# Side-chain choices in a minibinder against biotin carboxyl carrier protein

The most distinctive residue at this site is a lysine on a short loop, flanked by a methionine and a leucine. The target is the biotin carboxyl carrier protein of Loigolactobacillus acetyl-CoA carboxylase, and in this family the lysine of that motif carries biotin.

Target sequence: MDKKHIADLLAVLDKSNFDDIELRDADLYLHVRRGEVAHAPATKPAAVRPTNGKVVKSPMVGIVHLLDDAKKPFVEVGQTVKPGTTLAQIESMKLFNDITSPVAGTVAAIHVSDKQTVAYATPLFEITEAD

Starting binder, a helical protein of 94 residues: SSPAEEMQLLNDAKAVILSDDFSVEEKEEVMRRAVRFLSPDHLKRLIRAVEDPDIKRNLKSDHKKHAKRNLKSKDPDTREIARFFVDYFGIDLN

Co-folded model of the target and the binder:
């Protein structure tokens, strides 16, 4: 097997899962962002820039876990957080790493689904800063 | 997946990682995708095959902060891989 075929094969497998996740995220994203009516593709930050929110991005490639061991969300939209509050965990290489809030504030949006595959810099959360 | 499929995936991922045809970023993407399907034993073999110092540095850096917690995970695979990372990369737990 050609070395380039290996990468292409692995990319095709991941693309299948990624496409399904993007479609679901787009539907979820539409309902949150518009808060009104019509669906629009939401993979880019199509809304105006966050006016006073901080976007928390994935620091690594992996699988995001939004639920703790008790199957409860680490955070929900509307929840108040402090710096260091765990928002999610990223599973990479079978190891778990916390995603924490960098600021005090309120969770304005969750841009990913539980168990979604994410890459470096994938937007995960938007926190409306408290100061 | 079967043991034979898992071994084929390991060998294919190693071929990509050792190739001069791929960037560091592309090799990291292949590793990320491949490890989702590997047993702990095969994951260790894949990590040991990594020769690129940038990839090694990224792996160590990504997992250093939470090494203590991962060593105490309820998941036996996570504990096993965490022990391997600490030992292999020389992560200081203090």
């Amino acid at each position: 097997m050609d070395k380039k075929h290996i990468a292409d094969l692995l990319a095709v497998l991941d693309k299948s899962n990624f496409d399904d996740i993007e479609l679901r995220d787009a539907d979820l994203y539409l309902h949150v962002r518009r808060g009104e009516v019509a669906h629009a593709p939401a993979t880019k930050p199509a809304a105006v820039r966050p006016t006073n929110g901080k976007v928390v991005k994935s620091p690594m490639v992996g699988i995001v876990h939004l639920l703790d061991d008790a199957k409860k969300p680490f955070v929900e939209v509307g929840q108040t957080v402090k710096p260091g509050t765990t928002l999610a965990q990223i599973e990479s290489m079978k190891l778990f790493n916390d995603i924490t809030s960098p600021v005090a504030g309120t969770v304005a949006a969750i841009h990913v689904s539980d168990k979604q595959t994410v890459a470096y810099a994938t937007p995960l959360f938007e926190i409306t800063e408290a100061d | 997946s079967s043991p034979a499929e898992e071994m084929q995936l390991l060998n294919d991922a190693k071929a990509v990682i050792l190739s001069d045809d791929f960037s560091v970023e592309e090799k990291e993407e292949v590793m990320r995708r491949a490890v989702r399907f590997l047993s702990p034993d095969h994951l260790k073999r894949l990590i040991r095959a990594v020769e690129d110092p940038d990839i090694k540095r990224n792996l160590k850096s990504d997992h250093k902060k939470h090494a203590k917690r991962n060593l105490k995970s309820k998941d036996p695979d996570t504990r096993e891989i965490a022990r391997f990372f600490v030992d292999y990369f020389g992560i200081d737990l203090n």

All complexes here are computed models, and the outcomes are predictions drawn from them, not measurements. Each candidate is made from the best design so far and compared with it. The starting design has no reliable placement on the target.

## 1. L9F

L9F, in the binder's first helix, is expected to hurt. Phenylalanine keeps the position hydrophobic and adds bulk, but neither version docks convincingly, so contacts cannot explain the result.

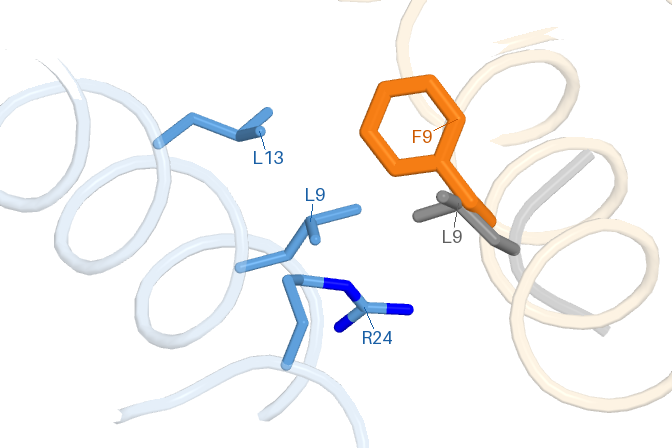
L9F with target L9, L13 and R24, showing the old side chain in gray, the new one in orange and target residues in blue. Throughout, dashed lines are the polar contacts of just the one model drawn; the text counts only contacts that most of the models share.

## 2. E28D

Shortening a glutamate in helix 2 with E28D is also expected to hurt. The binder's placement is uncertain before and after. Aspartate keeps the charge but is less favorable in helices, which may contribute.

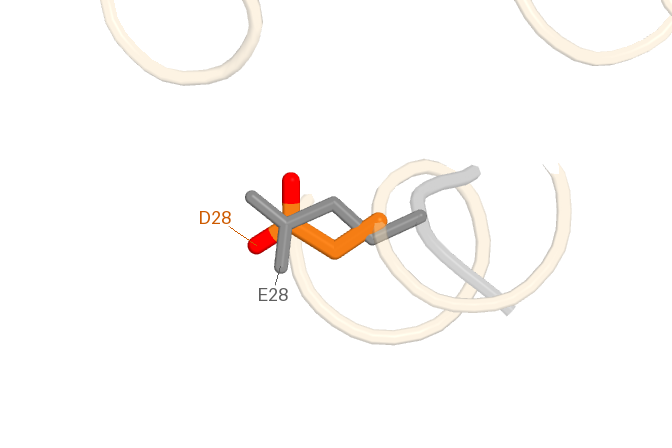
E28D, with no target residue close enough to be drawn.

## 3. D62W

The prediction for D62W is that it hurts. A small acid in helix 4 becomes a large aromatic residue, and neither gives a dependable interface to interpret.

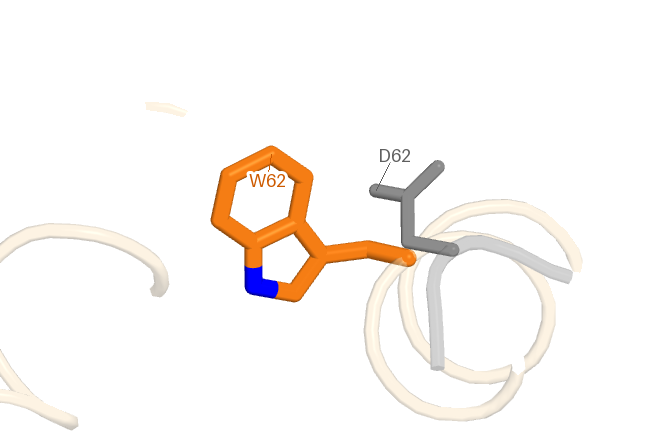
Close-up of D62W, with no target residue within drawing range.

## 4. S19A

S19A removes a hydroxyl from a binder loop and is expected to hurt. Serine often steadies loops through local hydrogen bonds, but with both complexes uncertain, the cause stays open.

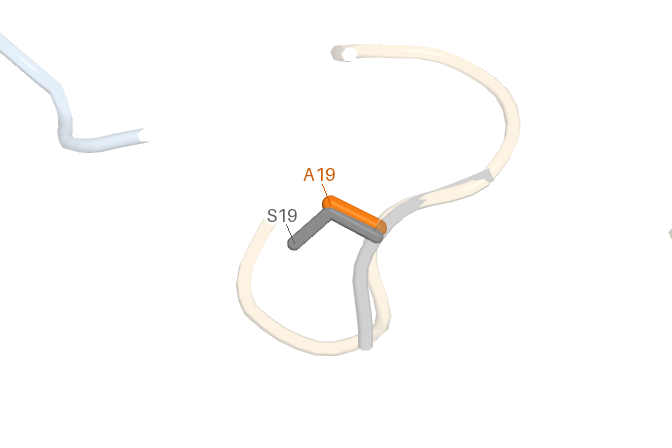
S19A, with the target too distant for any residue to appear.

## 5. L43F

In helix 3, L43F is expected to hurt. An aromatic ring needs a differently shaped space than leucine does, though there are no trustworthy contacts to show whether that matters here.

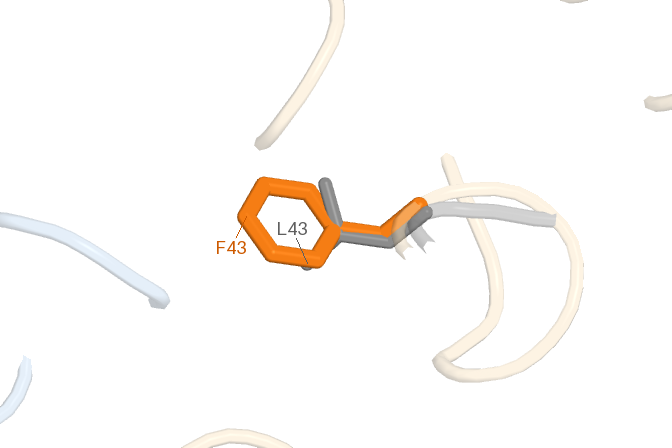
The L43F substitution, with no target residue near enough to show.

## 6. H63Y

Exchanging rings in helix 4 with H63Y is predicted to hurt. Tyrosine is longer and places its polar group farther out, and the binder still finds no definite position.

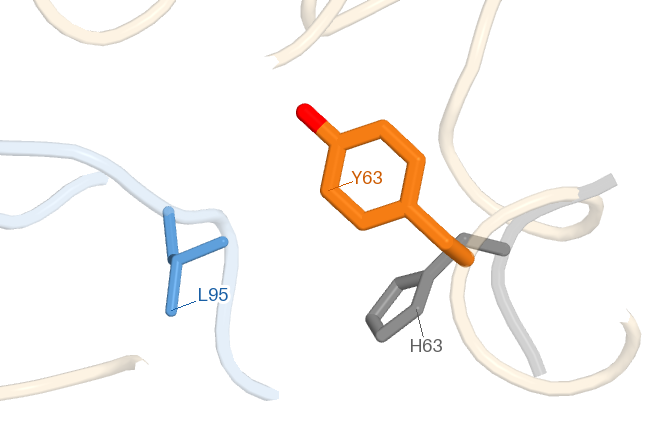
H63Y shown with target L95.

## 7. L9A

L9A is expected to hurt as well. Both a larger and a smaller side chain now trail leucine at this helix 1 position, hinting at a size preference, although none of these designs docks reliably.

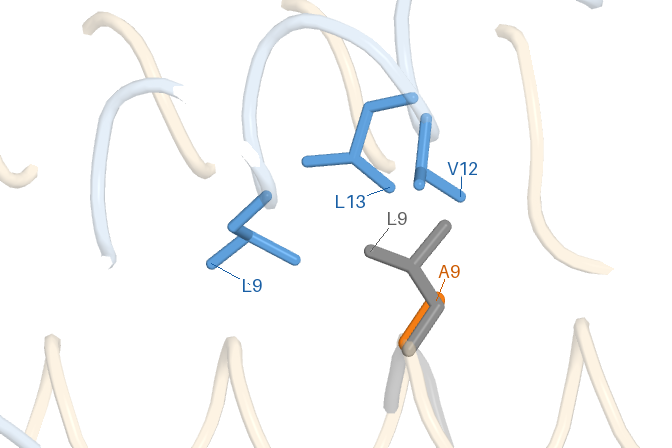
L9A in the binder, alongside target L9, V12 and L13.

## 8. R33Y

With R33Y, the expected effect is harmful. Helix 2 trades a flexible, positive side chain for a neutral ring, but both complexes are too uncertain to support an explanation.

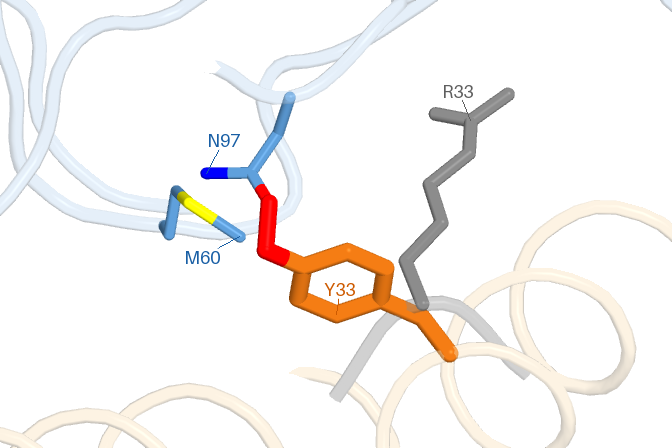
R33Y with target M60 and N97.

## 9. L38E

L38E puts an acid in place of a hydrophobic loop residue and is expected to hurt. The docking remains unresolved, and the starting sequence is still the best design so far.

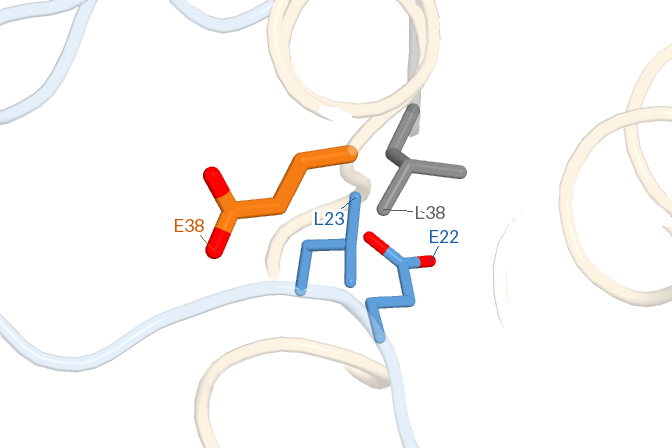
L38E with target E22 and L23.

## 10. H66D

H66D is expected to help greatly, and it is carried forward. With histidine in this binder loop there is no credible placement, whereas aspartate gives a defined complex. Binder D66 rests against target N97 and hydrogen bonds to the backbone of target D98.

A carboxylate is a good acceptor for a backbone NH, so it plausibly fastens the loop to this target strand. It also lies near the negative side chain of target D98, but the benefit appears to outweigh any repulsion.

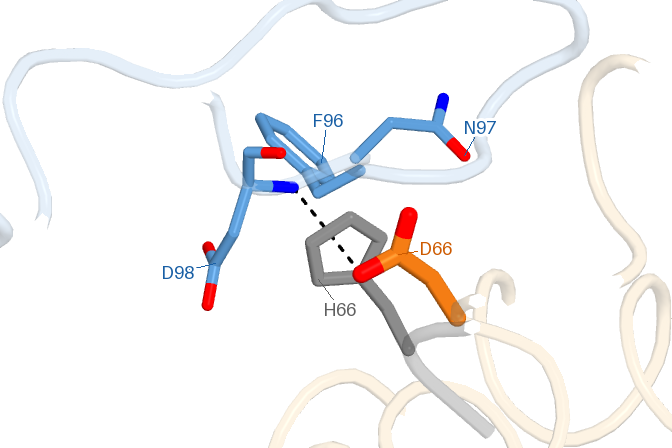
H66D beside target F96, N97 and D98.

## 11. R33Y

Made on the design carrying H66D, R33Y is expected to hurt badly. Binder R33 lies along target L10 and L13 and forms a salt bridge with target D14. With tyrosine, the binder loses its defined placement.

Arginine seems well matched to this target helix because its aliphatic stem can cover leucines while its charged tip reaches an acid. Tyrosine offers hydrophobic surface but cannot replace the charge pairing.

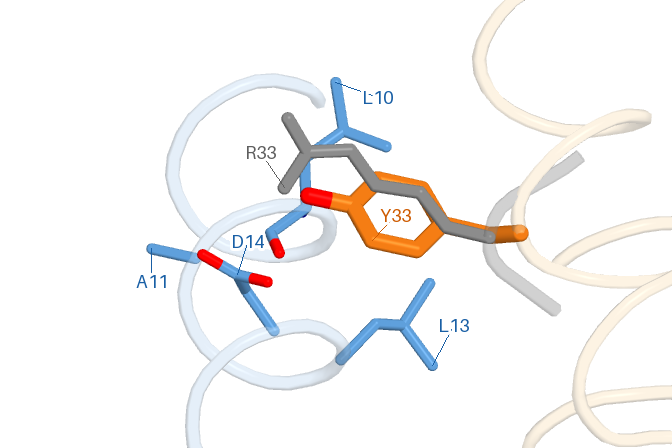
R33Y overlaid on the earlier design's pose, with target L10, A11, L13 and D14.

## 12. M31W

M31W, in helix 2, is predicted to hurt a great deal. The methionine nestles against target M93, while the tryptophan only grazes target L9 in a shifted complex. Binder N70 gains packing against target F96, but binder L9 leaves target L13, binder V30 leaves target I6, and binder D21 loses its hydrogen bond to the target M1 backbone.

The likely problem is that a rigid indole cannot fit where flexible methionine does, so the whole binder moves.

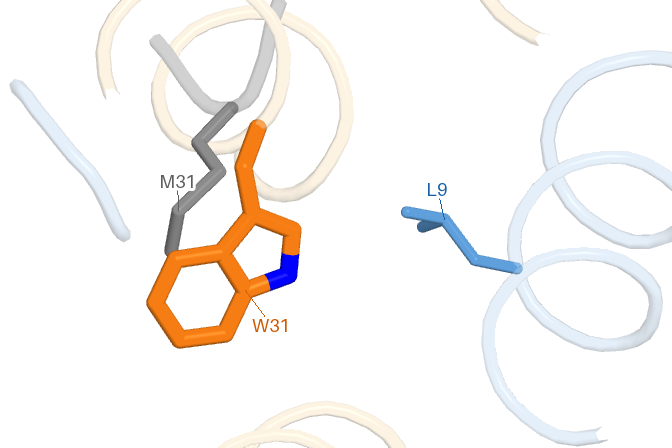
M31W with target L9, the old binder overlaid on the new pose.

## 13. F37M

Removing a helix 2 ring with F37M is expected to hurt. Binder F37 sits against target L13, whereas methionine makes no lasting target contact. The binder shifts, losing the hydrogen bond from its D21 to the target M1 backbone and the packing of its R69 against target D98. A broad, rigid ring probably covers the leucine better than a mobile chain can.

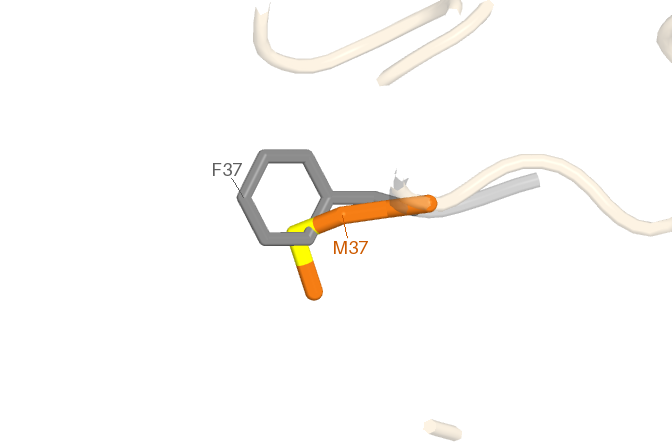
F37M in the new pose, with no target residue close enough to draw.

## 14. D66N

D66N is expected to hurt severely. Aspartate in this loop touches target N97 and bonds to the target D98 backbone, but with asparagine the complex becomes uncertain again.

Asparagine is nearly the same size and would remove any repulsion from target D98, so it looks safe on paper. Since it and histidine both fall far behind aspartate, the carboxylate itself seems to matter, perhaps as a stronger hydrogen bond acceptor.

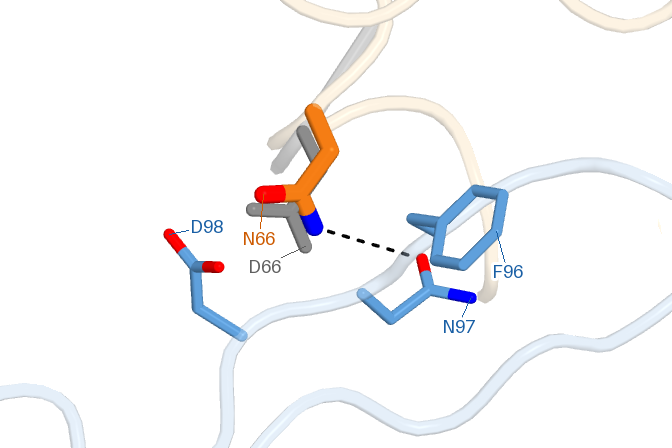
D66N beside target F96, N97 and D98.

## 15. N70W

In helix 5, N70W is expected to do substantial harm. Binder N70 leans on target L95 and hydrogen bonds to the backbone of target F96, while the tryptophan variant has no dependable placement. A compact amide can approach a strand backbone closely, and an indole probably crowds it and cannot reproduce the bond's geometry.

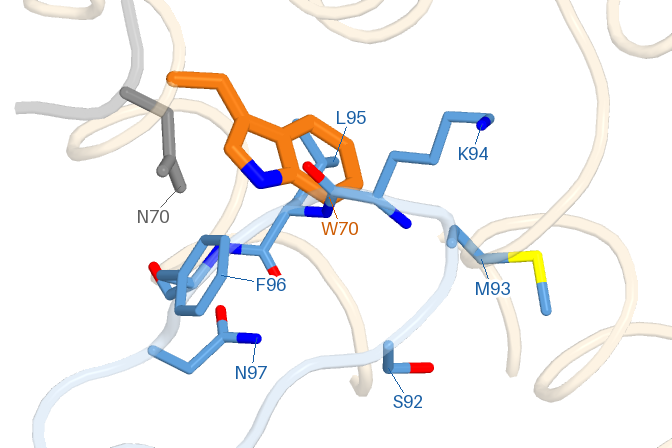
N70W overlaid on the earlier design's pose, with target residues S92 through N97.

## 16. R32V

R32V is expected to help a great deal, and it joins H66D in the best design so far. Arginine at this helix 2 position contacts target V61, G62 and T117. Valine keeps V61 and G62 and exchanges T117 for I63.

Elsewhere, binder D12 now meets target M1, and binder E28 meets target V61. Binder D21 gives up its hydrogen bond to the target M1 backbone and bonds through its own backbone to target K3.

Target residues 61 to 63 are nonpolar, and the glycine allows a close approach. Valine probably suits them because it fits compactly without bringing a charge against the patch.

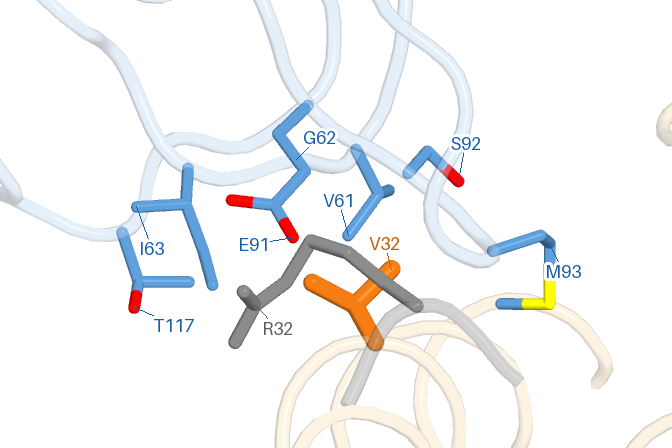
R32V with target V61, G62, I63, E91, S92, M93 and T117.

## 17. V35A

One helical turn along, V35A is expected to help and is kept too. Both side chains touch target M93, but with alanine the binder backbone at this position also hydrogen bonds to target K94.

Binder V32 extends its packing to target S92 and M93, and binder E29 reaches target T117. In exchange, binder V16 and F22 lose target M1, and binder V30 loses target I6. The smaller side chain may let helix 2 settle closer to the lysine loop, which seems worth those losses.

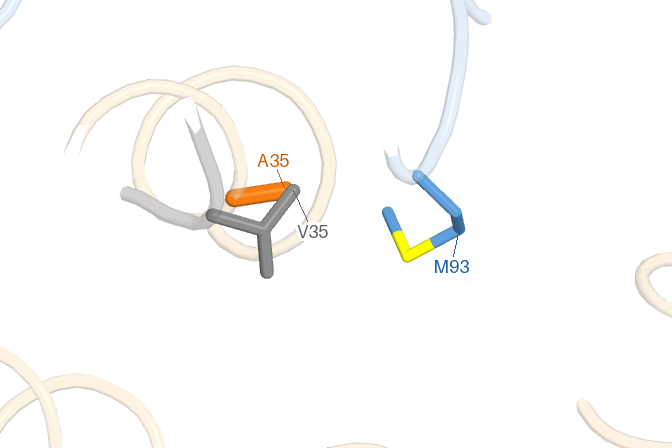
V35A next to target M93.

## 18. L9V

L9V is expected to make little difference, so leucine stays. Binder L9 contacts target L9 and L13, while the shorter valine reaches only L13. The salt bridge between binder D77 and target K94 also disappears.

Modest trimming appears tolerable here. Phenylalanine and alanine are both predicted to hurt, consistent with a preference for medium aliphatic residues, though those comparisons come from a background without reliable docking.

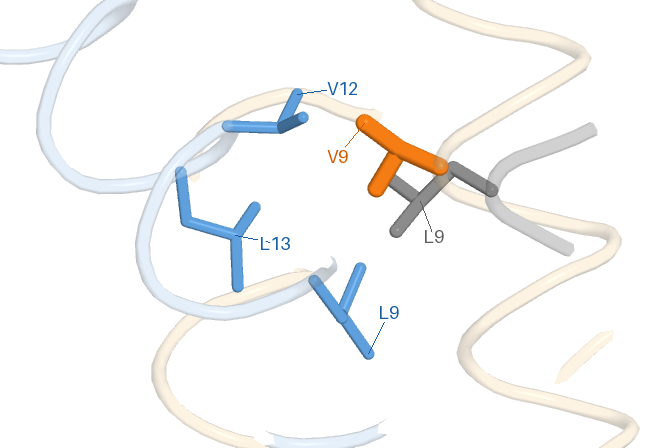
L9V in the binder, alongside target L9, V12 and L13.

## 19. R69N

R69N, in helix 5, is expected neither to help nor to hurt appreciably, and it is not kept. Arginine forms a salt bridge with target D98, which asparagine only brushes, and the bridge from binder D77 to target K94 is again lost. These charge pairs may contribute little overall, as is common when water competes for them.

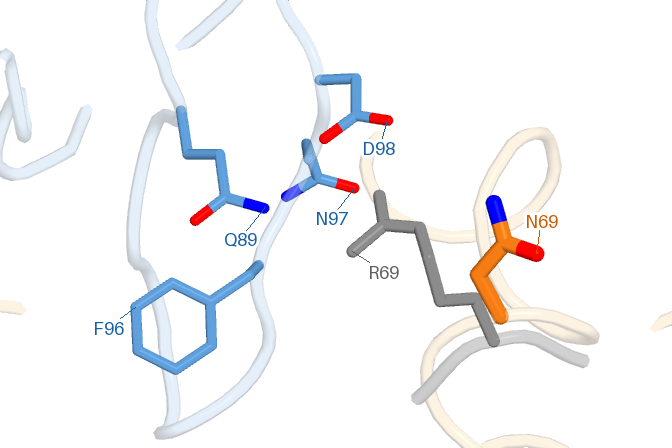
R69N with target Q89, F96, N97 and D98.

## The resulting design

The best design overall is R32V+V35A+H66D. It has a confidently modelled interface and is predicted to be a far better binder than the starting sequence.

Final sequence: SSPAEEMQLLNDAKAVILSDDFSVEEKEEVMVRAARFLSPDHLKRLIRAVEDPDIKRNLKSDHKKDAKRNLKSKDPDTREIARFFVDYFGIDLN

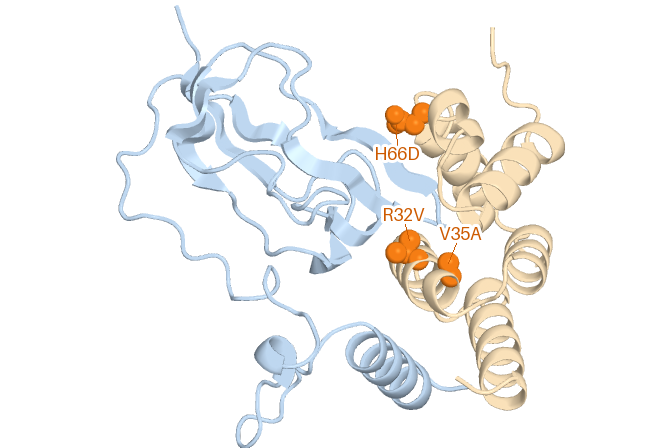
The whole final complex, with the target in pale blue, the binder in pale orange and the side chains of R32V+V35A+H66D as orange spheres.

## What this target wants from a binder

The predictions favor small nonpolar side chains where binder helix 2 meets target V61 to I63 and M93: valine at position 32 and alanine at 35. Target M93 is further surrounded by binder M31, L43, I47, L59 and F85. Its neighbor K94 bonds to the binder backbone at A35 and L38, while binder T78, I81 and F85 cover target L95. Much of this pocket is seen in the model without being tested by substitution in a docked design.

Along target F96 to D98, the predictions favor short polar side chains that hydrogen bond to the backbone. Aspartate at binder position 66 has the clearest support, despite the nearby like charge, and asparagine suits position 70.

Against the target's N-terminal helix, they favor hydrophobic cover with a matching charge. Binder R33 spans target L10 and L13 and pairs with D14, and binder F37 lays an aromatic ring on target L13. There is more freedom at binder position 9, where valine does about as well as leucine, and at 69, where the salt bridge appears dispensable.

The predictions argue most strongly against tryptophan at binder positions 31 or 70, arginine at 32, tyrosine at 33, and giving up the carboxylate at 66.